# Mutating a nanobody against L-2-amino-thiazoline-4-carboxylic acid hydrolase

The target is L-2-amino-thiazoline-4-carboxylic acid hydrolase from Chloroflexota.

Target sequence: MADPTPDDVTPADTTSVPPRIEDDRRPITLLQQRGIEAEVLIPFIRRLEAEMGRERAHAVAREVIEEIARQQGRHVSEALGRTDIEGFTHVKESWGGAGGDLTIQTLRQDGEQLDFNVVGCRFAEMYRRMGAEDLGFILSCQRDFSLSEGYSTDLHLERTQTIMQGAPYCDFRYRLARQTDVSEDARAAEATEANGDTPPDGKRD

Starting nanobody, numbered sequentially along the chain: QLQLVESGGGLVQAGGSMRLSCAASRNFDDYVMGWHRQAPGKQRELVAKIFLGLTAYADSVKGRFTISRDNTKNTVYLQMNSLKVEDTAVYYCAAENLYYRKSYWGQGTQVTVSS

Predicted starting complex, target first:
Amino acid sequence: MADPTPDDVTPADTTSVPPRIEDDRRPITLLQQRGIEAEVLIPFIRRLEAEMGRERAHAVAREVIEEIARQQGRHVSEALGRTDIEGFTHVKESWGGAGGDLTIQTLRQDGEQLDFNVVGCRFAEMYRRMGAEDLGFILSCQRDFSLSEGYSTDLHLERTQTIMQGAPYCDFRYRLARQTDVSEDARAAEATEANGDTPPDGKRD
Amino acid sequence: QLQLVESGGGLVQAGGSMRLSCAASRNFDDYVMGWHRQAPGKQRELVAKIFLGLTAYADSVKGRFTISRDNTKNTVYLQMNSLKVEDTAVYYCAAENLYYRKSYWGQGTQVTVSS
Repeated sequence: MADPTPDDVTPADTTSVPPRIEDDRRPITLLQQRGIEAEVLIPFIRRLEAEMGRERAHAVAREVIEEIARQQGRHVSEALGRTDIEGFTHVKESWGGAGGDLTIQTLRQDGEQLDFNVVGCRFAEMYRRMGAEDLGFILSCQRDFSLSEGYSTDLHLERTQTIMQGAPYCDFRYRLARQTDVSEDARAAEATEANGDTPPDGKRD
Repeated sequence: QLQLVESGGGLVQAGGSMRLSCAASRNFDDYVMGWHRQAPGKQRELVAKIFLGLTAYADSVKGRFTISRDNTKNTVYLQMNSLKVEDTAVYYCAAENLYYRKSYWGQGTQVTVSS
């Protein structure tokens, strides 16, 4: 049979006109995307566990996932042009909202805090069926920390339990910590002076 | 698979109004929809964007332009009021997917503001 259709048309004289590319790929849900990824990543990581030990294999997987999620958070922030809670609330609603892949109970939302519980999670069900809840935590749940950091360096997630780990719900608690605020700058300066020590070296951020 | 078709451009006198439409081939709830423009000899610039209930505008058009959406028609609008000669440009509709790092662009529609 013939190879995949070769590109018979090379745009030799494309100027600064924006590209108009028809994309015939079918849209997929985030759950479907994670399932496709898992079918490859789970056996790959299990093989790495056998080759280098579980702890090292999982550390590598975590580092890869964290960087991917951070870059995705940065992309989302740039696409929206926002770094605030209101923008992030809309992002979180896109994770599985209309399809029921996540069941979310919002507890609090304002300009500084976003608190909600996930009480139903089809991602956890999927990884459980695949016998890989431990990898599901790395490949899915741990993205959340780096995603928020990529969206805004001042947006911090606290989450102490997940359905993936066997808890009855995931306890998402977001705080938008740093504002351009004289009182926050004064507090930081006072903490440094009260300590009396040289600030820790190795600050490279 | 997401196709965007702009309409509504043309000639308008300064101080006048015009509405651009961007018809999408399917639902765009997962996309940041936007209008960009490129004047002769200038770089393309963002004019306005909308994601669900969030909107943003370039400083040069705040208070004069309004972006809106009609989900029943899969259409995004740009209402342009108090038009100025410097608003003359080709206006492009764009969509940016949040999940797949994919952007889609329309062909553009010319807006010409005469003094």

All structures and mutation outcomes here are computed predictions rather than measurements.

## Trial 1: Y to E at position 100

This variant is predicted to bind about as well as the parent sequence, the best design so far. Binder Y100, in CDR3, only grazes target I28 and Q33. Glutamate finds no steady partner, and the binder shifts position. Little seems to depend on this tyrosine here, and the mutation is not kept.

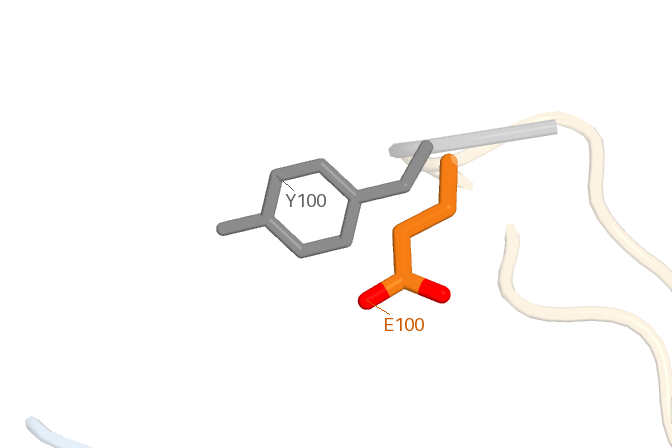
Y to E at position 100, with the old binder overlaid on the new pose, old side chain gray and new orange; target residues, otherwise blue, are too distant to appear. Only one of the repeated predictions is pictured each time, with dashes for its possible hydrogen bonds; a bond that most other predictions lack is treated as absent in the text.

## Trial 2: L to G at position 54, E to T at 96, R to P at 101, K to R at 102

Together, these mutations are expected to weaken binding, and the set is dropped. In the parent sequence, L54 rests against target R82, E86, G87 and H90. Binder E96 and R101 hydrogen-bond to target H75, while binder K102 lies near the like-charged target R25. The variant cannot be placed reliably, and this trial cannot assign blame to any single mutation.

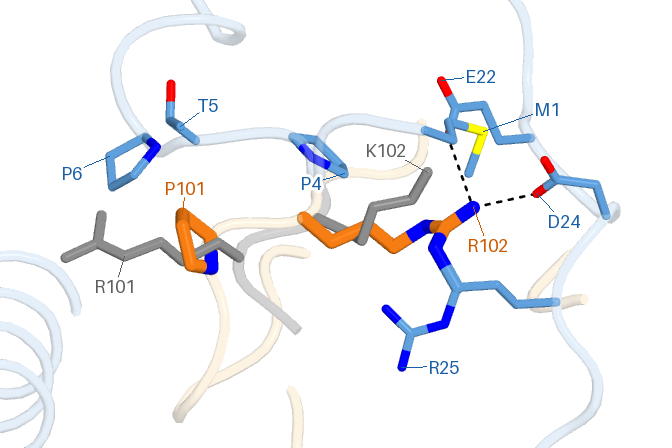
R to P at position 101 and K to R at 102, with target residues including E22, D24 and R25.

## Trial 3: L to N at position 54

In modelled binding, the asparagine variant underperforms the parent sequence. Leucine's contacts from CDR2 to target R82, E86, G87 and H90 give way to an uncertain arrangement. Asparagine is similar in size but polar, suggesting that this patch prefers a nonpolar partner. Leucine stays.

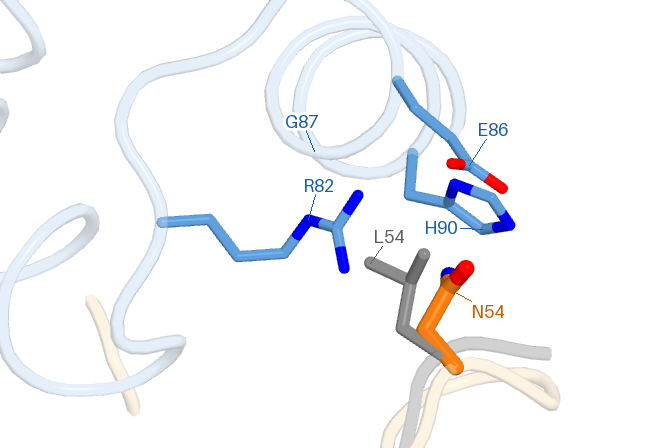
L to N at position 54, overlaid on the earlier pose, with target R82, E86, G87 and H90.

## Trial 4: V to Y at position 32

With tyrosine here, the nanobody is predicted to bind more loosely. Binder V32, in CDR1, sits against target A79, whereas the variant has no dependable placement. A large ring may not fit so close to the target helix, and valine is retained.

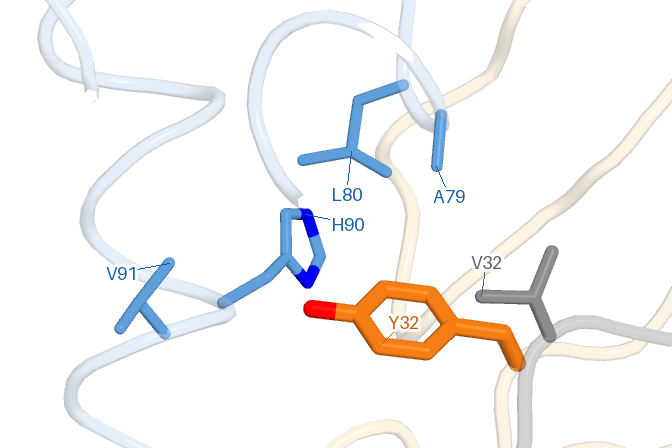
V to Y at position 32, with target A79, L80, H90 and V91.

## Trial 5: L to H at position 98

The computed verdict on histidine is an impaired binder. Binder L98, in CDR3, makes a hydrophobic contact with target V76. The variant's contacts are unresolved, but a flat, polar ring plausibly suits valine less well. Leucine remains.

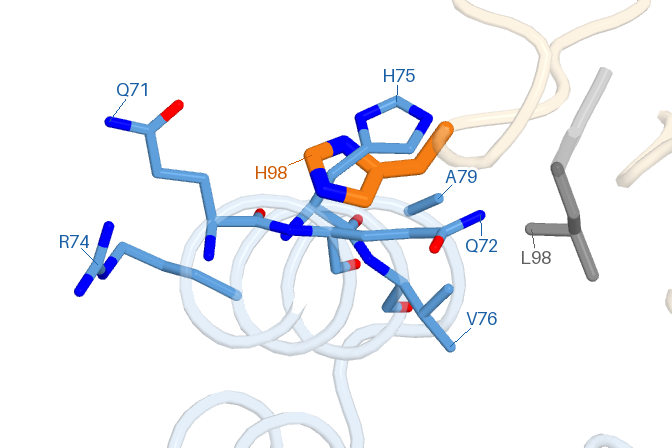
L to H at position 98, overlaid on the earlier pose, with target residues including H75, V76 and A79.

## Trial 6: Y to S at position 99

This mutation is predicted to reduce affinity and is discarded. Binder Y99 touches target L30 and hydrogen-bonds to target S94; with serine, no clear binding mode emerges. Serine keeps a hydroxyl but probably lacks the reach and packing surface of the ring.

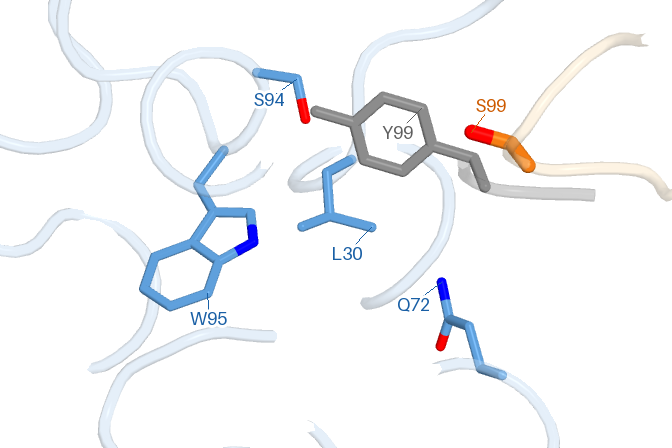
Y to S at position 99, with target L30, Q72, S94 and W95.

## Trial 7: K to F at position 49

Compared with the parent sequence, the phenylalanine variant is expected to bind more weakly. Binder K49, in CDR2, lies against target L80 and hydrogen-bonds to the backbone of target A79. Phenylalanine's side chain cannot donate that bond, which may explain why its complex is poorly defined. Lysine stays.

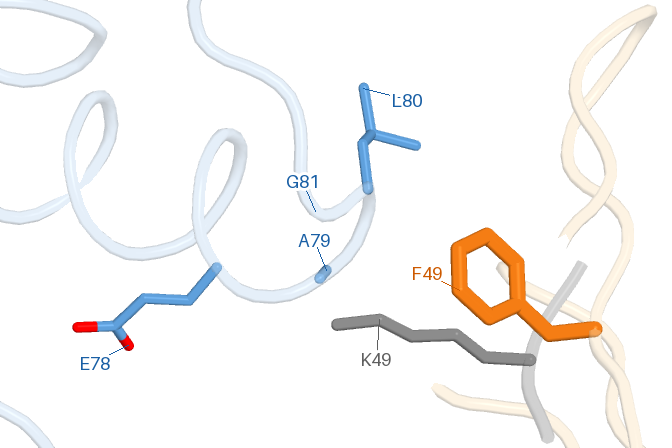
K to F at position 49, with target E78, A79, L80 and G81.

## Trial 8: L to G at position 54

Glycine alone is predicted to make the nanobody a less potent binder and is not adopted. It removes the side chain that meets target R82, E86, G87 and H90, leaving the docking uncertain. This mutation could account for trial 2, although the other three remain untested individually at this point.

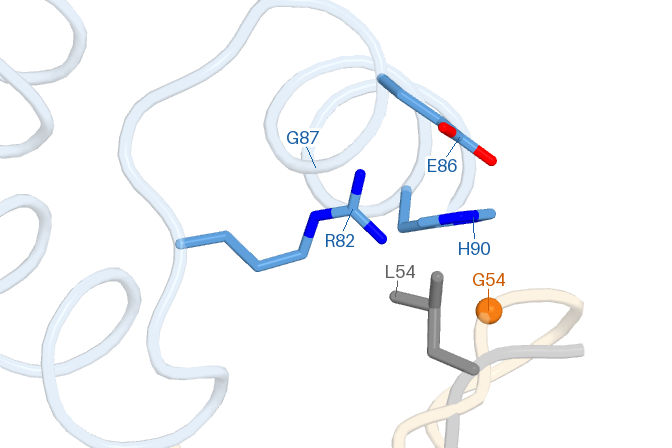
L to G at position 54, with target R82, E86, G87 and H90.

## Trial 9: Y to I at position 100

The isoleucine variant's computed binding parallels that of the parent sequence, which stands. The binder shifts, trading faint contacts with target I28 and Q33 for a faint one with target H75. Aromatic, acidic and aliphatic residues all appear tolerated here in this background.

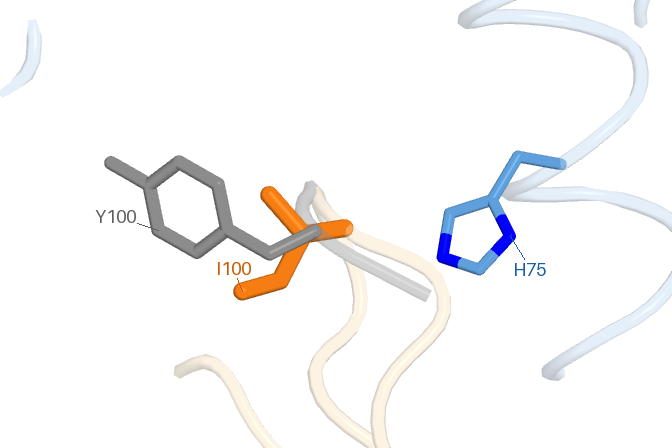
Y to I at position 100, with the old binder overlaid on the new pose beside target H75.

## Trial 10: L to V at position 54

Valine gives looser predicted binding, so leucine is again retained. The variant has no trustworthy placement against target R82, E86, G87 and H90. Since asparagine, glycine and the shorter, nonpolar valine all lose ground, leucine's length and shape probably matter alongside its hydrophobicity.

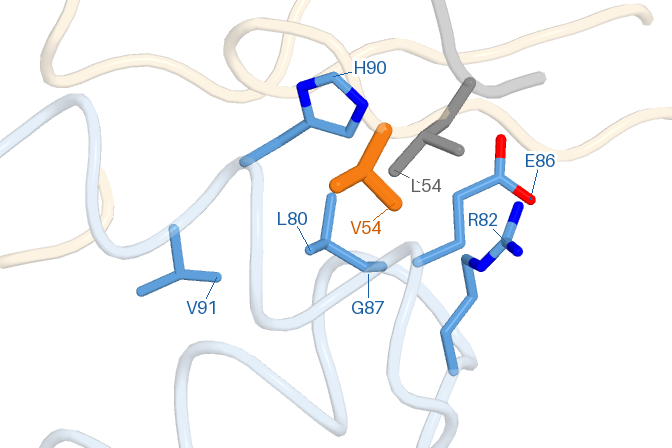
L to V at position 54, with target residues including R82, E86, G87 and H90.

## Trial 11: S to D at position 103

The modelled verdict on aspartate is an equivalent binder. Although the pose moves, neither residue at this CDR3 position steadily touches the target, so the added charge seems to have little to act on. Serine stays.

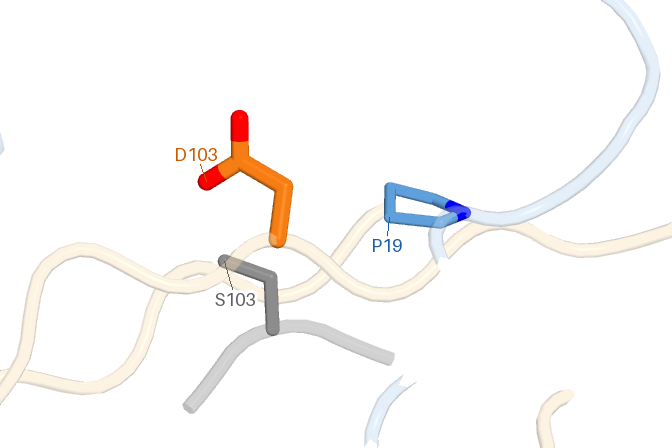
S to D at position 103, with target P19.

## Trial 12: R to V at position 26

This mutation is predicted to enhance affinity greatly, and the variant becomes the parent sequence. Both residues at this CDR1 position contact target P27, in a loop. The binder repositions, however, and its Y99 exchanges a hydrogen bond to target S94 for one to W95, while gaining contact with target V76. Compact, nonpolar valine may suit the proline ring, but the benefit could also come from the new seating of CDR3.

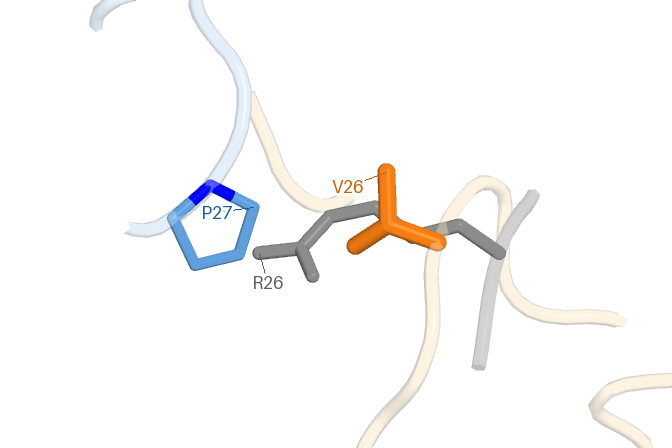
R to V at position 26, with target P27.

## Trial 13: R to P at position 101

The proline variant is predicted to bind more tightly than the parent sequence and replaces it. Binder R101 leans on target H75 and, by this stage, forms a salt bridge with target E78; proline merely brushes H75. Elsewhere, binder L54 gains contact with target L80, and binder Y100 hydrogen-bonds to target Q72.

Proline restricts the backbone and may hold CDR3 in a shape worth more than the lost salt bridge. It also appears in the discarded set of trial 2, showing that a losing combination can contain a mutation that helps in another setting.

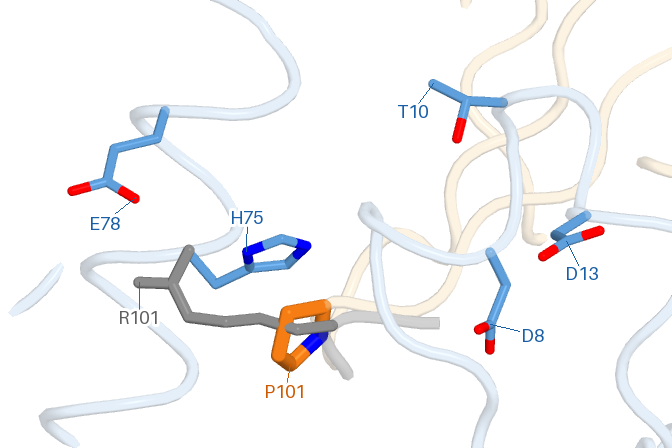
R to P at position 101, with target residues including H75 and E78.

## Trial 14: V to R at position 26, D to E at 30, A to V at 56, N to H at 97

Together, these mutations are expected to strengthen binding, and all four enter the parent sequence. The restored binder R26 skims target D24, R25 and P27, replacing valine's firmer contact with P27. Binder D30 lightly touches target I28 and S94, while E30 grazes only I28. Binder V56 reaches target R82, where alanine has no steady contact, and binder H97 preserves asparagine's backbone hydrogen bond to target H75.

Hydrogen bonds from binder E96 to target H75 and from binder Y100 to target Q72 disappear. The added packing at position 56 is a plausible contributor, but no mutation is isolated. Valine at position 26 is evidently dispensable in this combination.

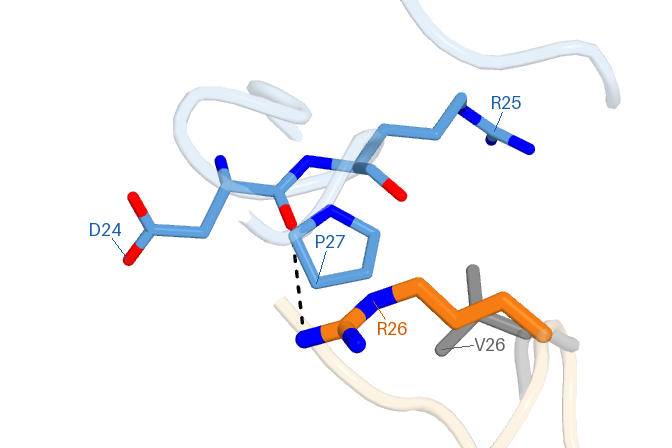
V to R at position 26, with the old binder overlaid on the new pose beside target D24, R25 and P27.

## Trial 15: K to R at position 102

The arginine variant matches the parent sequence in modelled binding, roughly speaking, and is not kept. Binder K102 now lacks a steady partner. Arginine forms a salt bridge with target D23 but also approaches the positive target R20, so attraction and repulsion may cancel.

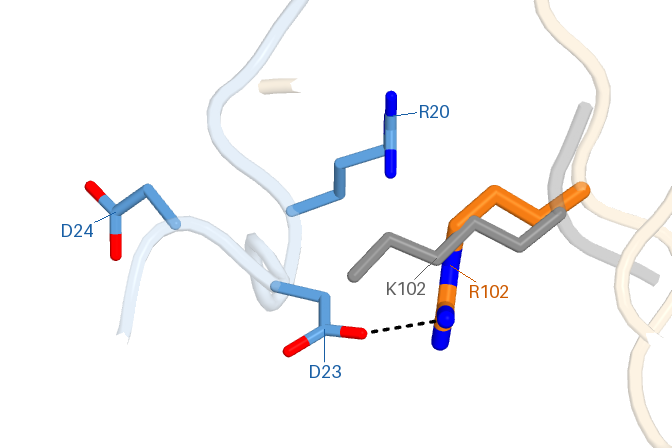
K to R at position 102, with target R20, D23 and D24.

## Trial 16: K to D at position 49

With aspartate, the nanobody is predicted to bind far more loosely, and lysine remains. No reliable complex emerges. Short, negative aspartate cannot donate lysine's hydrogen bond to the backbone of target A79, and it offers little surface to target L80. Together with the phenylalanine result, this suggests a need for a long hydrogen-bond donor.

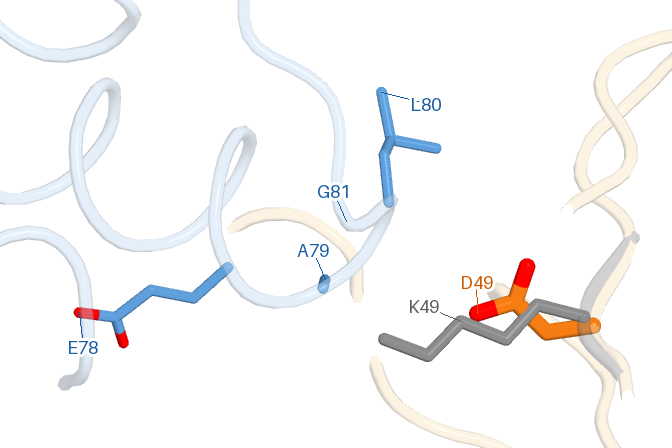
K to D at position 49, overlaid on the earlier pose, with target E78, A79, L80 and G81.

## Trial 17: E to D at position 30

The computed verdict on this reversal is an equivalent binder, so glutamate stays. Binder E30 only brushes target I28, and aspartate has no persistent contact. The mutation at position 30 therefore probably contributes little to the gain in trial 14.

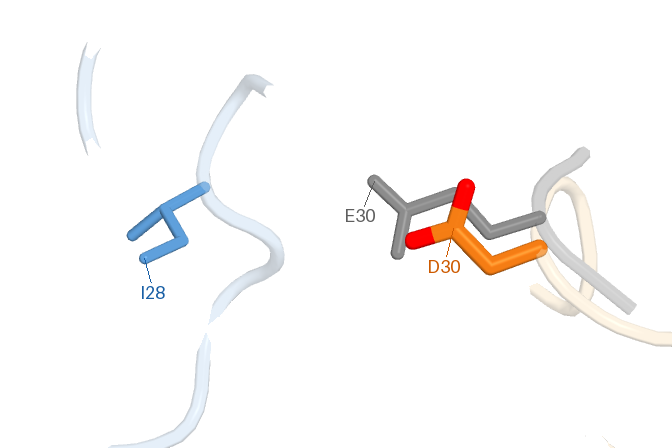
E to D at position 30, with target I28.

## The final design and what the target favors

The best design comes from trial 14 and is predicted to bind far better than the start, with a confidently modelled interface. It carries D to E at position 30, A to V at 56, N to H at 97 and R to P at 101.

Final sequence: QLQLVESGGGLVQAGGSMRLSCAASRNFDEYVMGWHRQAPGKQRELVAKIFLGLTVYADSVKGRFTISRDNTKNTVYLQMNSLKVEDTAVYYCAAEHLYYPKSYWGQGTQVTVSS

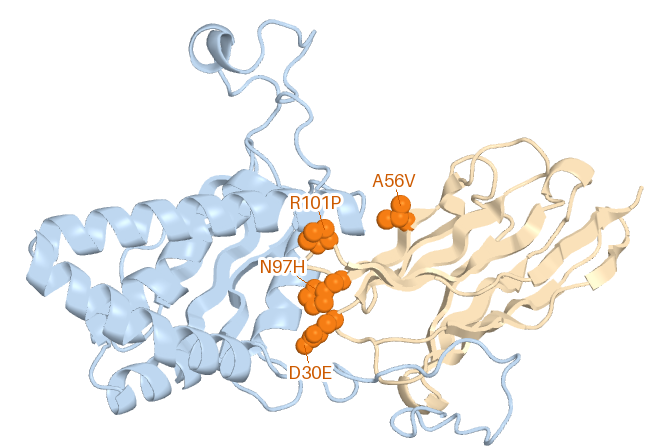
The final complex, with the target pale blue, the binder pale orange and side chains that differ from the start as orange spheres.

The predictions favor well-fitted nonpolar side chains against the target's helices. Binder V32 meets target A79, binder F51 meets target L80 and H90, and binder L98 meets target V76 and L80. Binder L54 spans target L80, R82, E86, G87 and H90, with binder V56 also against R82.

They also favor hydrogen-bonding side chains with reach: binder K49 to the backbone of target A79, and binder Y99 to target W95. Target H75 is held by packing from binder E96 and by the backbones of binder H97 and Y100, whose side chain bonds to target Q33. Proline is preferred to arginine at neighboring binder position 101.

On the binder, the predictions argue against shorter or polar replacements at 54, tyrosine at 32, histidine at 98, serine at 99, and phenylalanine or especially aspartate at 49. The single substitutions tried at 30, 100, 102 and 103 make little predicted difference.